# A nanobody against ribosome-binding factor A

The target is ribosome-binding factor A from Gemella, a bacterial protein that helps the small ribosomal subunit mature. The site spans a charged helix near the N-terminus, neighbouring strands, and a helical C-terminal stretch bearing hydrophobic side chains.

Target sequence: MSELRVNRLAEQIKKEITYVLATKVKNHDLGFVTVTEVALTGDYSQAKVFYTVLGGEREKEKTKEAFKKIKGFVKSEVAKKIKIRKFPELIFQYDTTAEYALHIESLIASVSKKENNEE

Starting nanobody: QVQLQESGGGLVQPGGSLRLSCAASGFILGLYMMYWVRQAPEKGLEWVSTILAANSQTYYADSVKGRFTVSRDNAKNTLYLQMNSLKPEDAAQYYCAKYSRTFEGRASFYRGQGTQVTVSS

Modelled complex:
């Protein structure tokens, strides 16, 4: 039951962060970012925002630094749309597993549960 | 409850076309990375296609590039795979799959029951 609420909230935050990053952020160093997942702690205190960015290592570093600068703005904009007692701390983390998405065999080998076994 | 339900498989001749569907329930499909994977008899899972969340950017395995197209209809909460110019080597059980991560960082890969594609001369 609480897991369902956590997952619903994470889904709402994901939707709103994606919108804010696409439409309201003017930082050029952010680059072409895709939010791949938002995951919350059960007590709603922290939201981990997994992302990828188009480009090589230099683009990844620029995006990482851009997130440090825009975190407060993003949190503020998303909190306007989502009515909760205390909005979670946002933690932006590059999604290294999604970078390997085109090599699904490696991805399947690194995950468990509800998937078919790899050979 | 999260569910994925594939359909649209069948028997086609080489060069033929099929459109697979993946109906999702319990989550907003358009917010997640979604995959098509396939498994031929006595083989492991093979990645076919990925569609990214939000911007709908798509990726394909080299073996299907130019012949297959992944898409989605967010109003129907449904993912599609259009398969053209089918070859015998495309015969397999096809699954759609959802990528997710926990806060601790564990990746998960959920799939449906699959739909069978058979290509015979």
């Amino acid at each position: 039951m609480s897991e369902l609420r956590v997952n619903r909230l994470a889904e709402q935050i994901k939707k709103e962060i994606t919108y804010v990053l696409a439409t309201k952020v003017k930082n050029h160093d952010l680059g072409f970012v895709t939010v791949t997942e938002v995951a919350l702690t059960g007590d709603y205190s922290q939201a981990k925002v997994f992302y990828t960015v188009l480009g090589g290592e230099r683009e990844k570093e620029k995006t990482k630094e851009a997130f440090k600068k825009i975190k407060g703005f993003v949190k503020s904009e998303v909190a306007k749309k989502i009515k909760i007692r205390k909005f979670p701390e946002l933690i932006f983390q590059y999604d290294t597993t999604a970078e390997y998405a085109l090599h699904i065999e490696s991805l399947i080998a690194s995950v468990s549960k509800k998937e078919n076994n790899e050979e | 409850q999260v569910q994925l339900q594939e359909s649209g498989g069948g028997l086609v001749q080489p060069g033929g076309s099929l459109r697979l569907s993946c109906a999702a329930s319990g989550f907003i499909l358009g917010l997640y990375m979604m995959y098509w994977v396939r498994q031929a008899p006595e083989k492991g899972l093979e990645w076919v296609s990925t569609i990214l969340a939000a911007n709908s950017q798509t990726y394909y395995a080299d073996s299907v590039k130019g012949r297959f197209t992944v898409s989605r209809d967010n109003a129907k909460n449904t993912l599609y795979l259009q398969m053209n110019s089918l070859k015998p080597e495309d015969a397999a059980q096809y699954y759609c799959a959802k990528y997710s991560r926990t806060f601790e960082g564990r990746a998960s890969f959920y799939r449906g029951q699959g739909t069978q594609v058979t290509v015979s001369s």

All structures and outcomes here are computed, not measured in the lab. Each trial alters the parent, meaning the best design so far. Numbering is sequential along each chain rather than by an antibody scheme, and the CDRs are the nanobody's binding loops.

## CDR3 along the target's strands

Trial 1. If the binder carries F103I, does its binding get stronger?

Prediction: No, it weakens instead. The binder's Phe103 lies against target Ala39, Leu40, Thr41, Gln46 and Lys48, with a backbone hydrogen bond to Lys48. Isoleucine keeps most of this but loses Gln46, suggesting that a short, branched chain covers the patch less well. The pose also shifts, and binder Tyr35 leaves target Ala101.

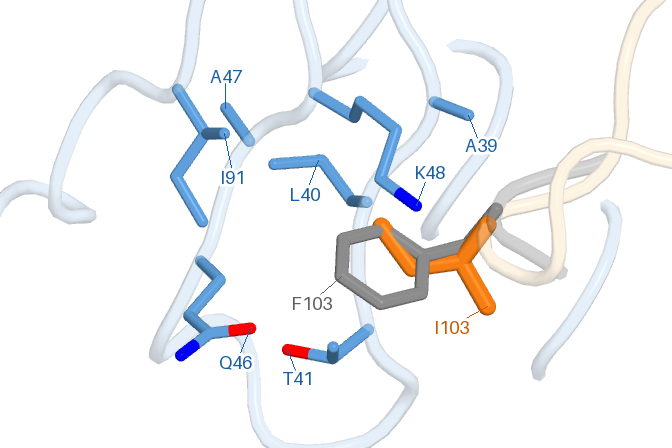
F103I near target Thr41, Gln46 and Lys48, with the old side chain gray, the new one orange and target residues blue. Each close-up shows one of several predicted models, with close polar atoms joined by dashes; some don't hold up in repeat predictions, and the text doesn't count them.

Trial 2. Does F103H give a binder at least as good as the parent?

Prediction: No, it falls short. Histidine also loses target Gln46, and binder Phe109 parts from target Ile104. This smaller, more polar ring seems a poor substitute for phenylalanine.

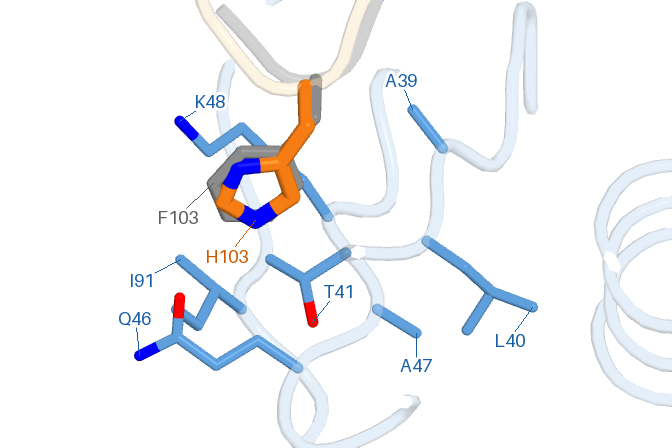
F103H among target Ala39, Thr41, Gln46 and Lys48.

Trial 3. How does binding shift if the binder takes on R101K?

Prediction: It probably strengthens, and R101K enters the parent. Both arginine and lysine form a salt bridge with target Asp95, a hydrogen bond to Thr97 and a backbone hydrogen bond to Glu37, while resting against Phe50. Lysine's compact charged tip may fit better, but the unchanged contacts do not explain the gain.

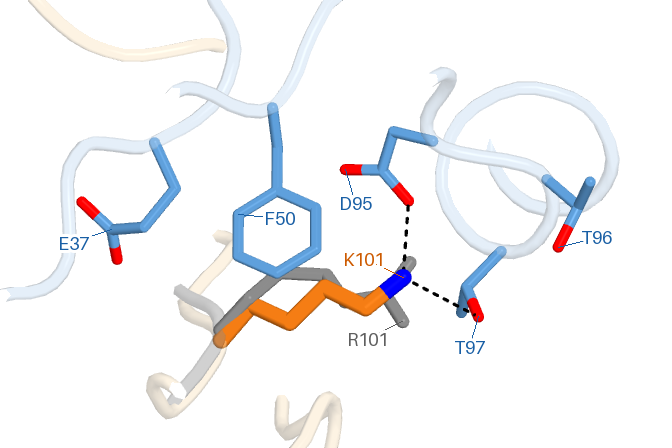
R101K beside target Glu37, Phe50, Asp95 and Thr97.

Trial 4. What is the binding outcome of F103Y?

Prediction: Essentially unchanged binding, so Phe103 stays. Tyrosine keeps the ring's contacts and adds a hydrogen bond to target Gln46. That bond may merely replace one with water, which would explain its lack of benefit.

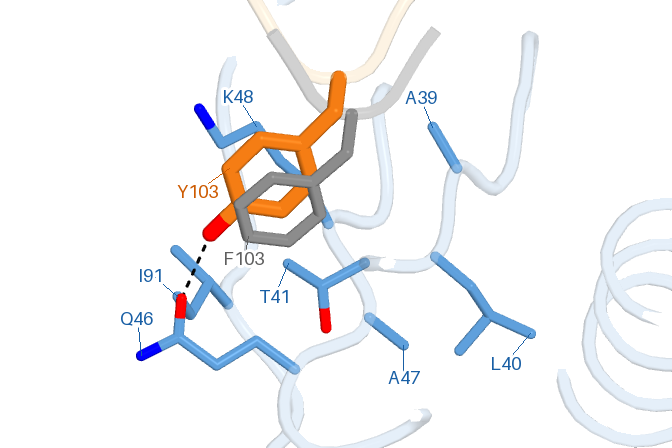
F103Y next to target Thr41, Gln46 and Lys48.

## CDR1 and CDR3 across the helices and strands

Trial 5. Does binding get stronger with L31I + K101F?

Prediction: No, it weakens greatly. In CDR1, Ile31 retains target Lys14 and Lys15 but loses leucine's contact with Glu11. In CDR3, Phe101 holds only target Glu37, giving up Phe50, Thr97 and the Asp95 salt bridge. Binder Tyr99 loses Asp95 too. Leaving that acid without its partners is plausibly costly, though either change could contribute.

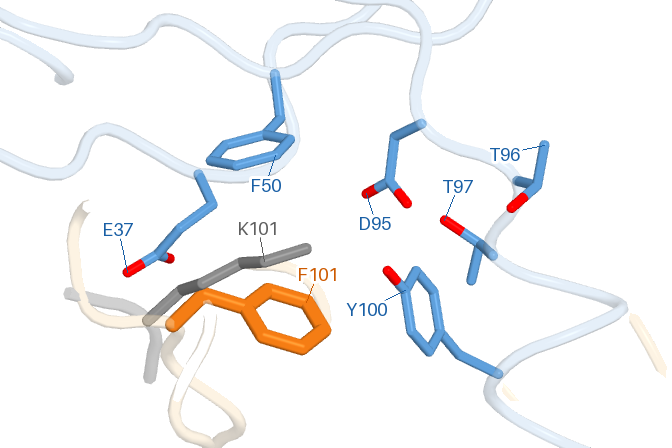
K101F with target Glu37, Phe50, Asp95 and Thr97.

Trial 6. With the parent as the bar, does F109L clear it?

Prediction: Yes, it surpasses the parent and is carried forward. Binder Phe109 only grazes target Ile104, whereas leucine settles against Leu107 and Val111. A flexible aliphatic chain apparently fits this hydrophobic surface better than a flat ring.

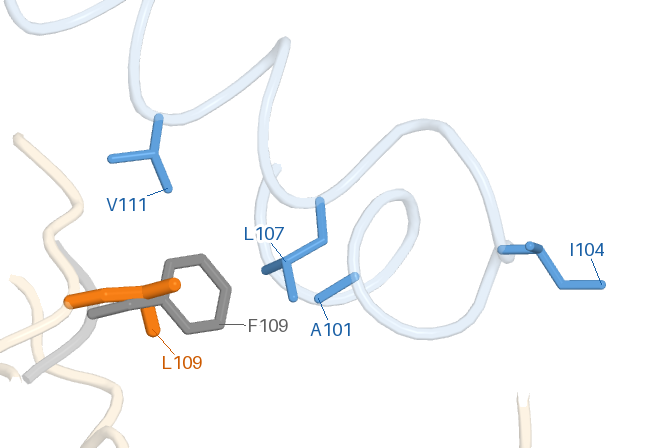
F109L near target Ile104, Leu107 and Val111.

Trial 7. How does binding respond to I28N?

Prediction: It likely weakens. Asparagine in CDR1 preserves the backbone hydrogen bond to target Glu11 but loses isoleucine's packing against it. Even glutamate has a nonpolar stem, and covering it may matter here.

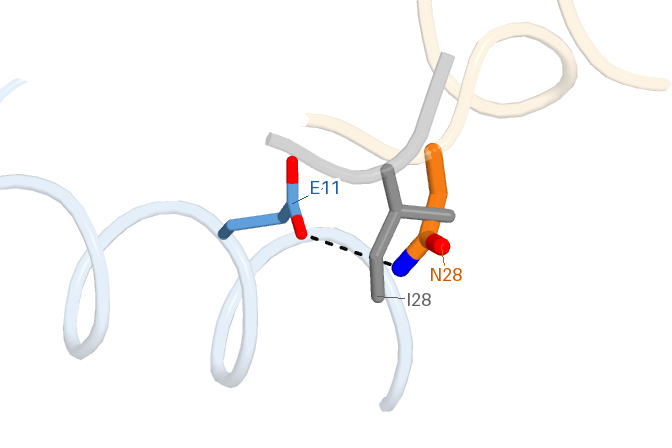
I28N beside target Glu11.

Trial 8. What outcome does K101M + F103L have for binding?

Prediction: Impaired binding. Met101 still touches target Glu37, Phe50 and Asp95, but without lysine's amino group it loses the salt bridge and the Thr97 hydrogen bond. Leu103 trades target Gln46 for Leu40. The pose shifts, and new contacts, such as binder Leu45 with target Val111, evidently do not compensate. The effects of the two changes cannot be separated.

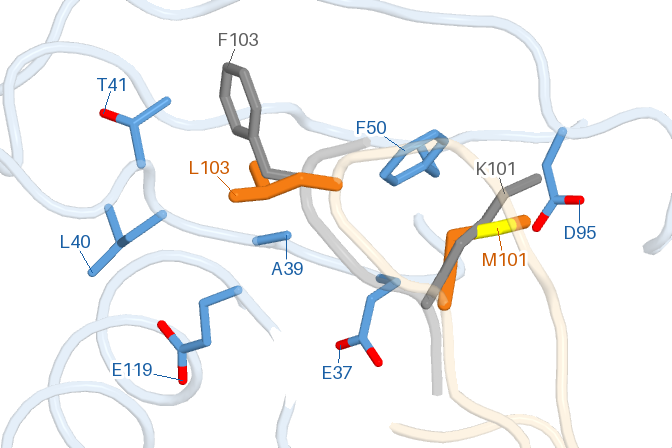
K101M + F103L with target Glu37, Leu40, Phe50 and Asp95.

Trial 9. If the binder carries T102S, does it bind more strongly?

Prediction: No, binding stays about the same, and Thr102 remains. Both side chains merely brush target Ala39 and Phe50, so threonine's extra methyl group seems to contribute little.

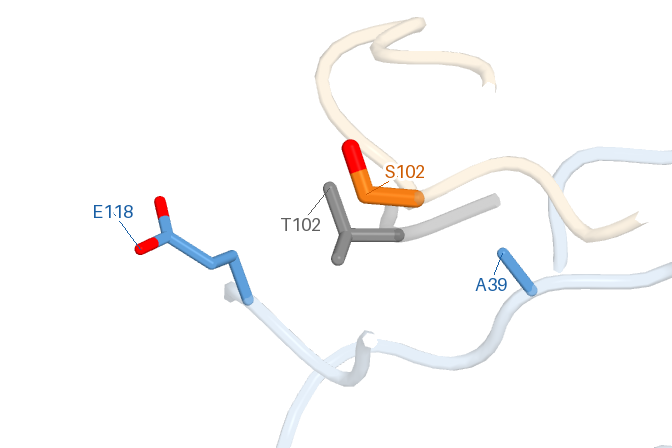
T102S near target Ala39 and Glu118.

Trial 10. Is Y99L + F103Y at least as good as the parent?

Prediction: No, it falls far short. Binder Tyr99 hydrogen-bonds to target Asp95 and touches Thr97 and Ala98. Leucine cannot make that bond and meets only Thr97 and Leu107. Binder Lys101 also loses its hold on target Glu37. Tyr103 again bonds to target Gln46, and since F103Y alone is neutral in trial 4, Y99L is the likelier cause.

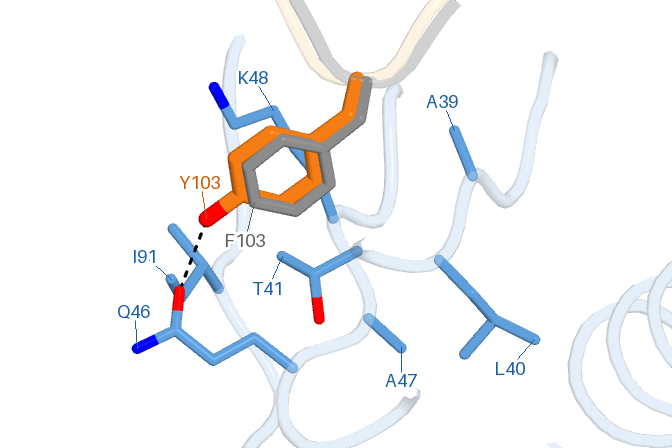
F103Y among target Ala39, Thr41, Gln46 and Lys48.

Trial 11. How does binding shift with I28M?

Prediction: It probably does not shift, and Ile28 stays. Methionine keeps both the backbone bond and the packing with target Glu11, and also reaches Lys15. Set beside the asparagine result, this suggests that the position needs a hydrophobic chain but tolerates different shapes.

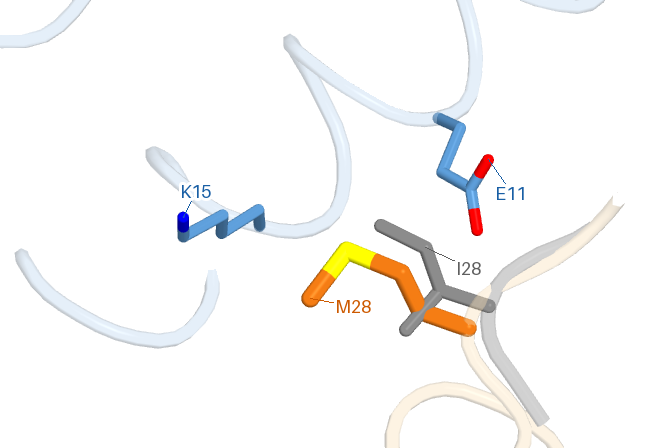
I28M beside target Glu11 and Lys15.

Trial 12. What does K101Y do to binding?

Prediction: Severely impaired binding. Tyrosine keeps lysine's neighbours, but replaces the salt bridge to target Asp95 with a hydrogen bond and no longer bonds to Thr97. The pose shifts, and framework residues Leu45 and Trp47 lose target Ile108 and Ile104, respectively. Lost charge and added bulk may both contribute.

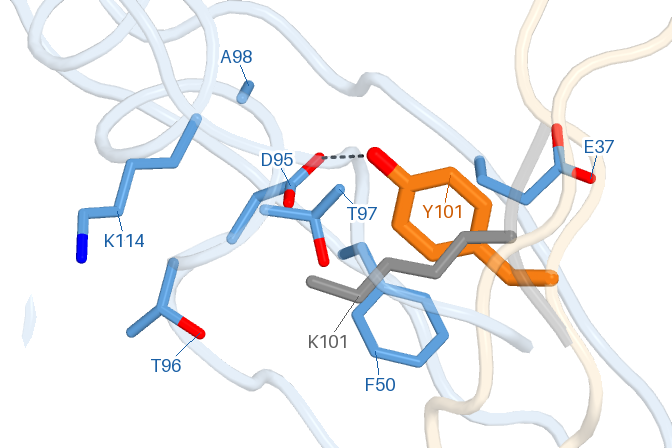
K101Y with target Glu37, Phe50, Asp95 and Thr97.

Trial 13. Does L31F strengthen binding?

Prediction: No, it weakens it sharply. Phenylalanine stays against target Lys14 and Lys15 but loses Glu11, and binder Ile28 loses both its packing and its backbone bond there. The ring may be too bulky for CDR1 to seat against this helix, and new contacts near the target's C-terminus do not appear to make up for it.

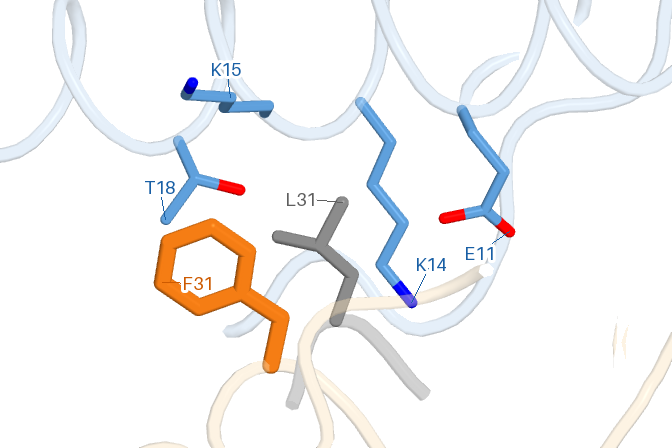
L31F near target Glu11, Lys14, Lys15 and Thr18.

## CDR2 and the flanking positions of CDR1 and CDR3

Trial 14. Does A53P + Q57I at least match the parent?

Prediction: Yes, it does better, and both changes are kept. In CDR2, Ala53 only skims target Val35, and Gln57 has no steady partner. Pro53 now rests against target Thr34, and Ile57 against Phe32. The added nonpolar contact probably helps, and proline may stiffen the loop, but neither change is tested alone.

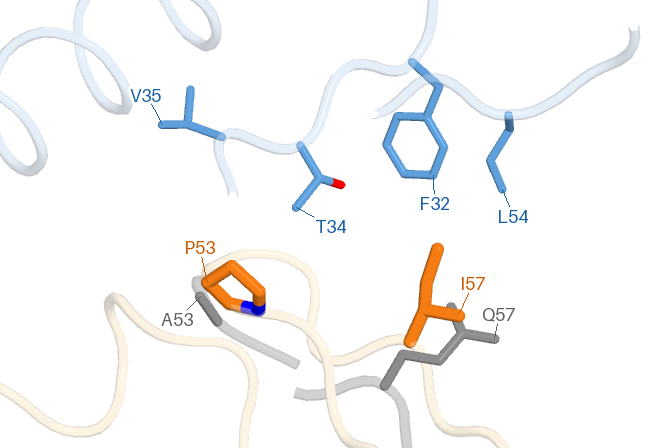
A53P + Q57I beside target Phe32, Thr34, Val35 and Leu54.

Trial 15. How does binding move if the binder takes on F27I?

Prediction: It probably holds steady, so Phe27 stays. Either residue makes only glancing contact with target Glu11, which suggests that this CDR1 side chain bears little of the interface.

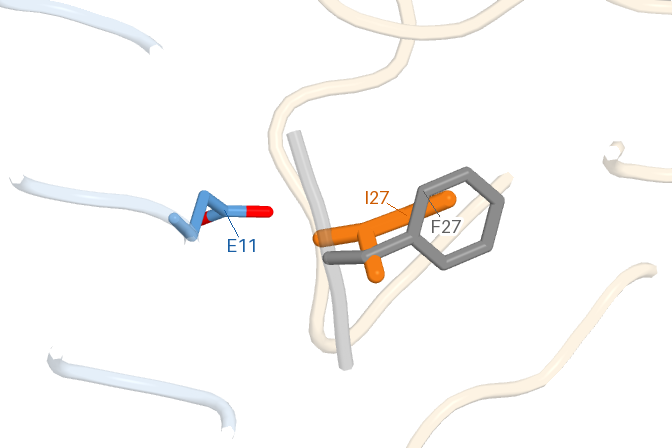
F27I near target Glu11.

Trial 16. What is the binding outcome of A107S?

Prediction: Binding is about the same, and Ala107 remains. Both small side chains sit against target Thr97, and serine's hydroxyl gains no hydrogen bond to the target. Additions elsewhere, including binder Tyr35 meeting target Leu107, bring no clear benefit.

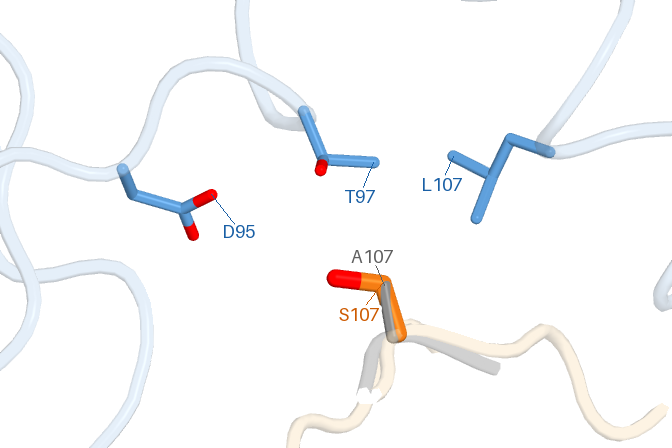
A107S with target Asp95, Thr97 and Leu107.

Trial 17. If the binder carries Y99N + S108M, does binding get stronger?

Prediction: No, it becomes much weaker. Asn99 loses tyrosine's hydrogen bond to target Asp95 and its packing against Asp95 and Leu107. Met108 just grazes target Val111, where serine has no steady contact. Binder Lys101 also loses its backbone bond to target Glu37, as in trial 10. This suggests that Tyr99 helps position CDR3, although it is never changed alone.

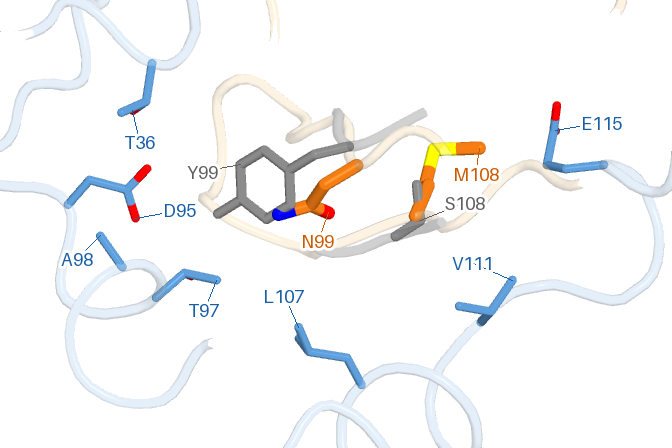
Y99N + S108M near target Asp95, Thr97, Leu107 and Val111.

## What this target wants from a binder

The best design carries A53P + Q57I + R101K + F109L. It is predicted to bind far better than the starting nanobody, and its interface is modelled with confidence.

Final sequence: QVQLQESGGGLVQPGGSLRLSCAASGFILGLYMMYWVRQAPEKGLEWVSTILPANSITYYADSVKGRFTVSRDNAKNTLYLQMNSLKPEDAAQYYCAKYSKTFEGRASLYRGQGTQVTVSS

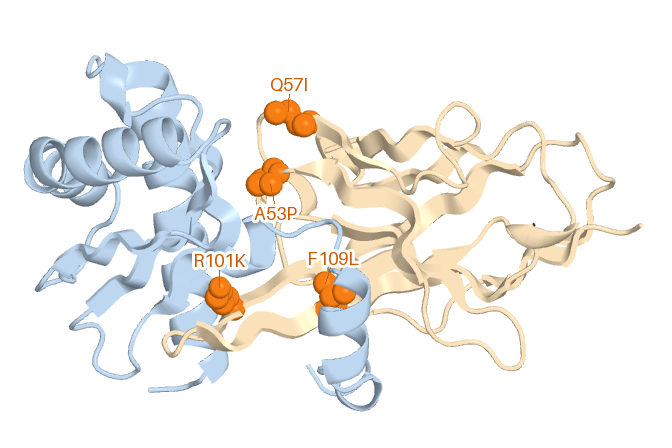
The whole final complex, with the target pale blue, the binder pale orange and side chains that differ from the start as orange spheres.

The predictions favor a CDR3 organised around target Asp95. Binder position 101 supplies a positive charge, preferably lysine, while Tyr99 adds a ring and a hydrogen bond. Position 103 suits phenylalanine or tyrosine, which reach target Gln46, and position 109 suits leucine against target Leu107, Ile108 and Val111.

In CDR1, they favor Leu31 and a hydrophobic residue at 28, isoleucine or methionine, with both positions touching target Glu11. In CDR2, they favor Pro53 and Ile57 as a pair. Binder Tyr35, Val37, Leu45 and Trp47 cover target Ile104 and Ile108, though no trial changes them. Positions 27, 102 and 107 tolerate the substitutions tried.

The predictions argue against a neutral residue at 101, a smaller side chain at 103, phenylalanine at 31, asparagine at 28 and, on the evidence of paired changes, replacing Tyr99. Extra contacts elsewhere do not rescue the modelled binding of designs that loosen their hold on target Asp95 or Glu11.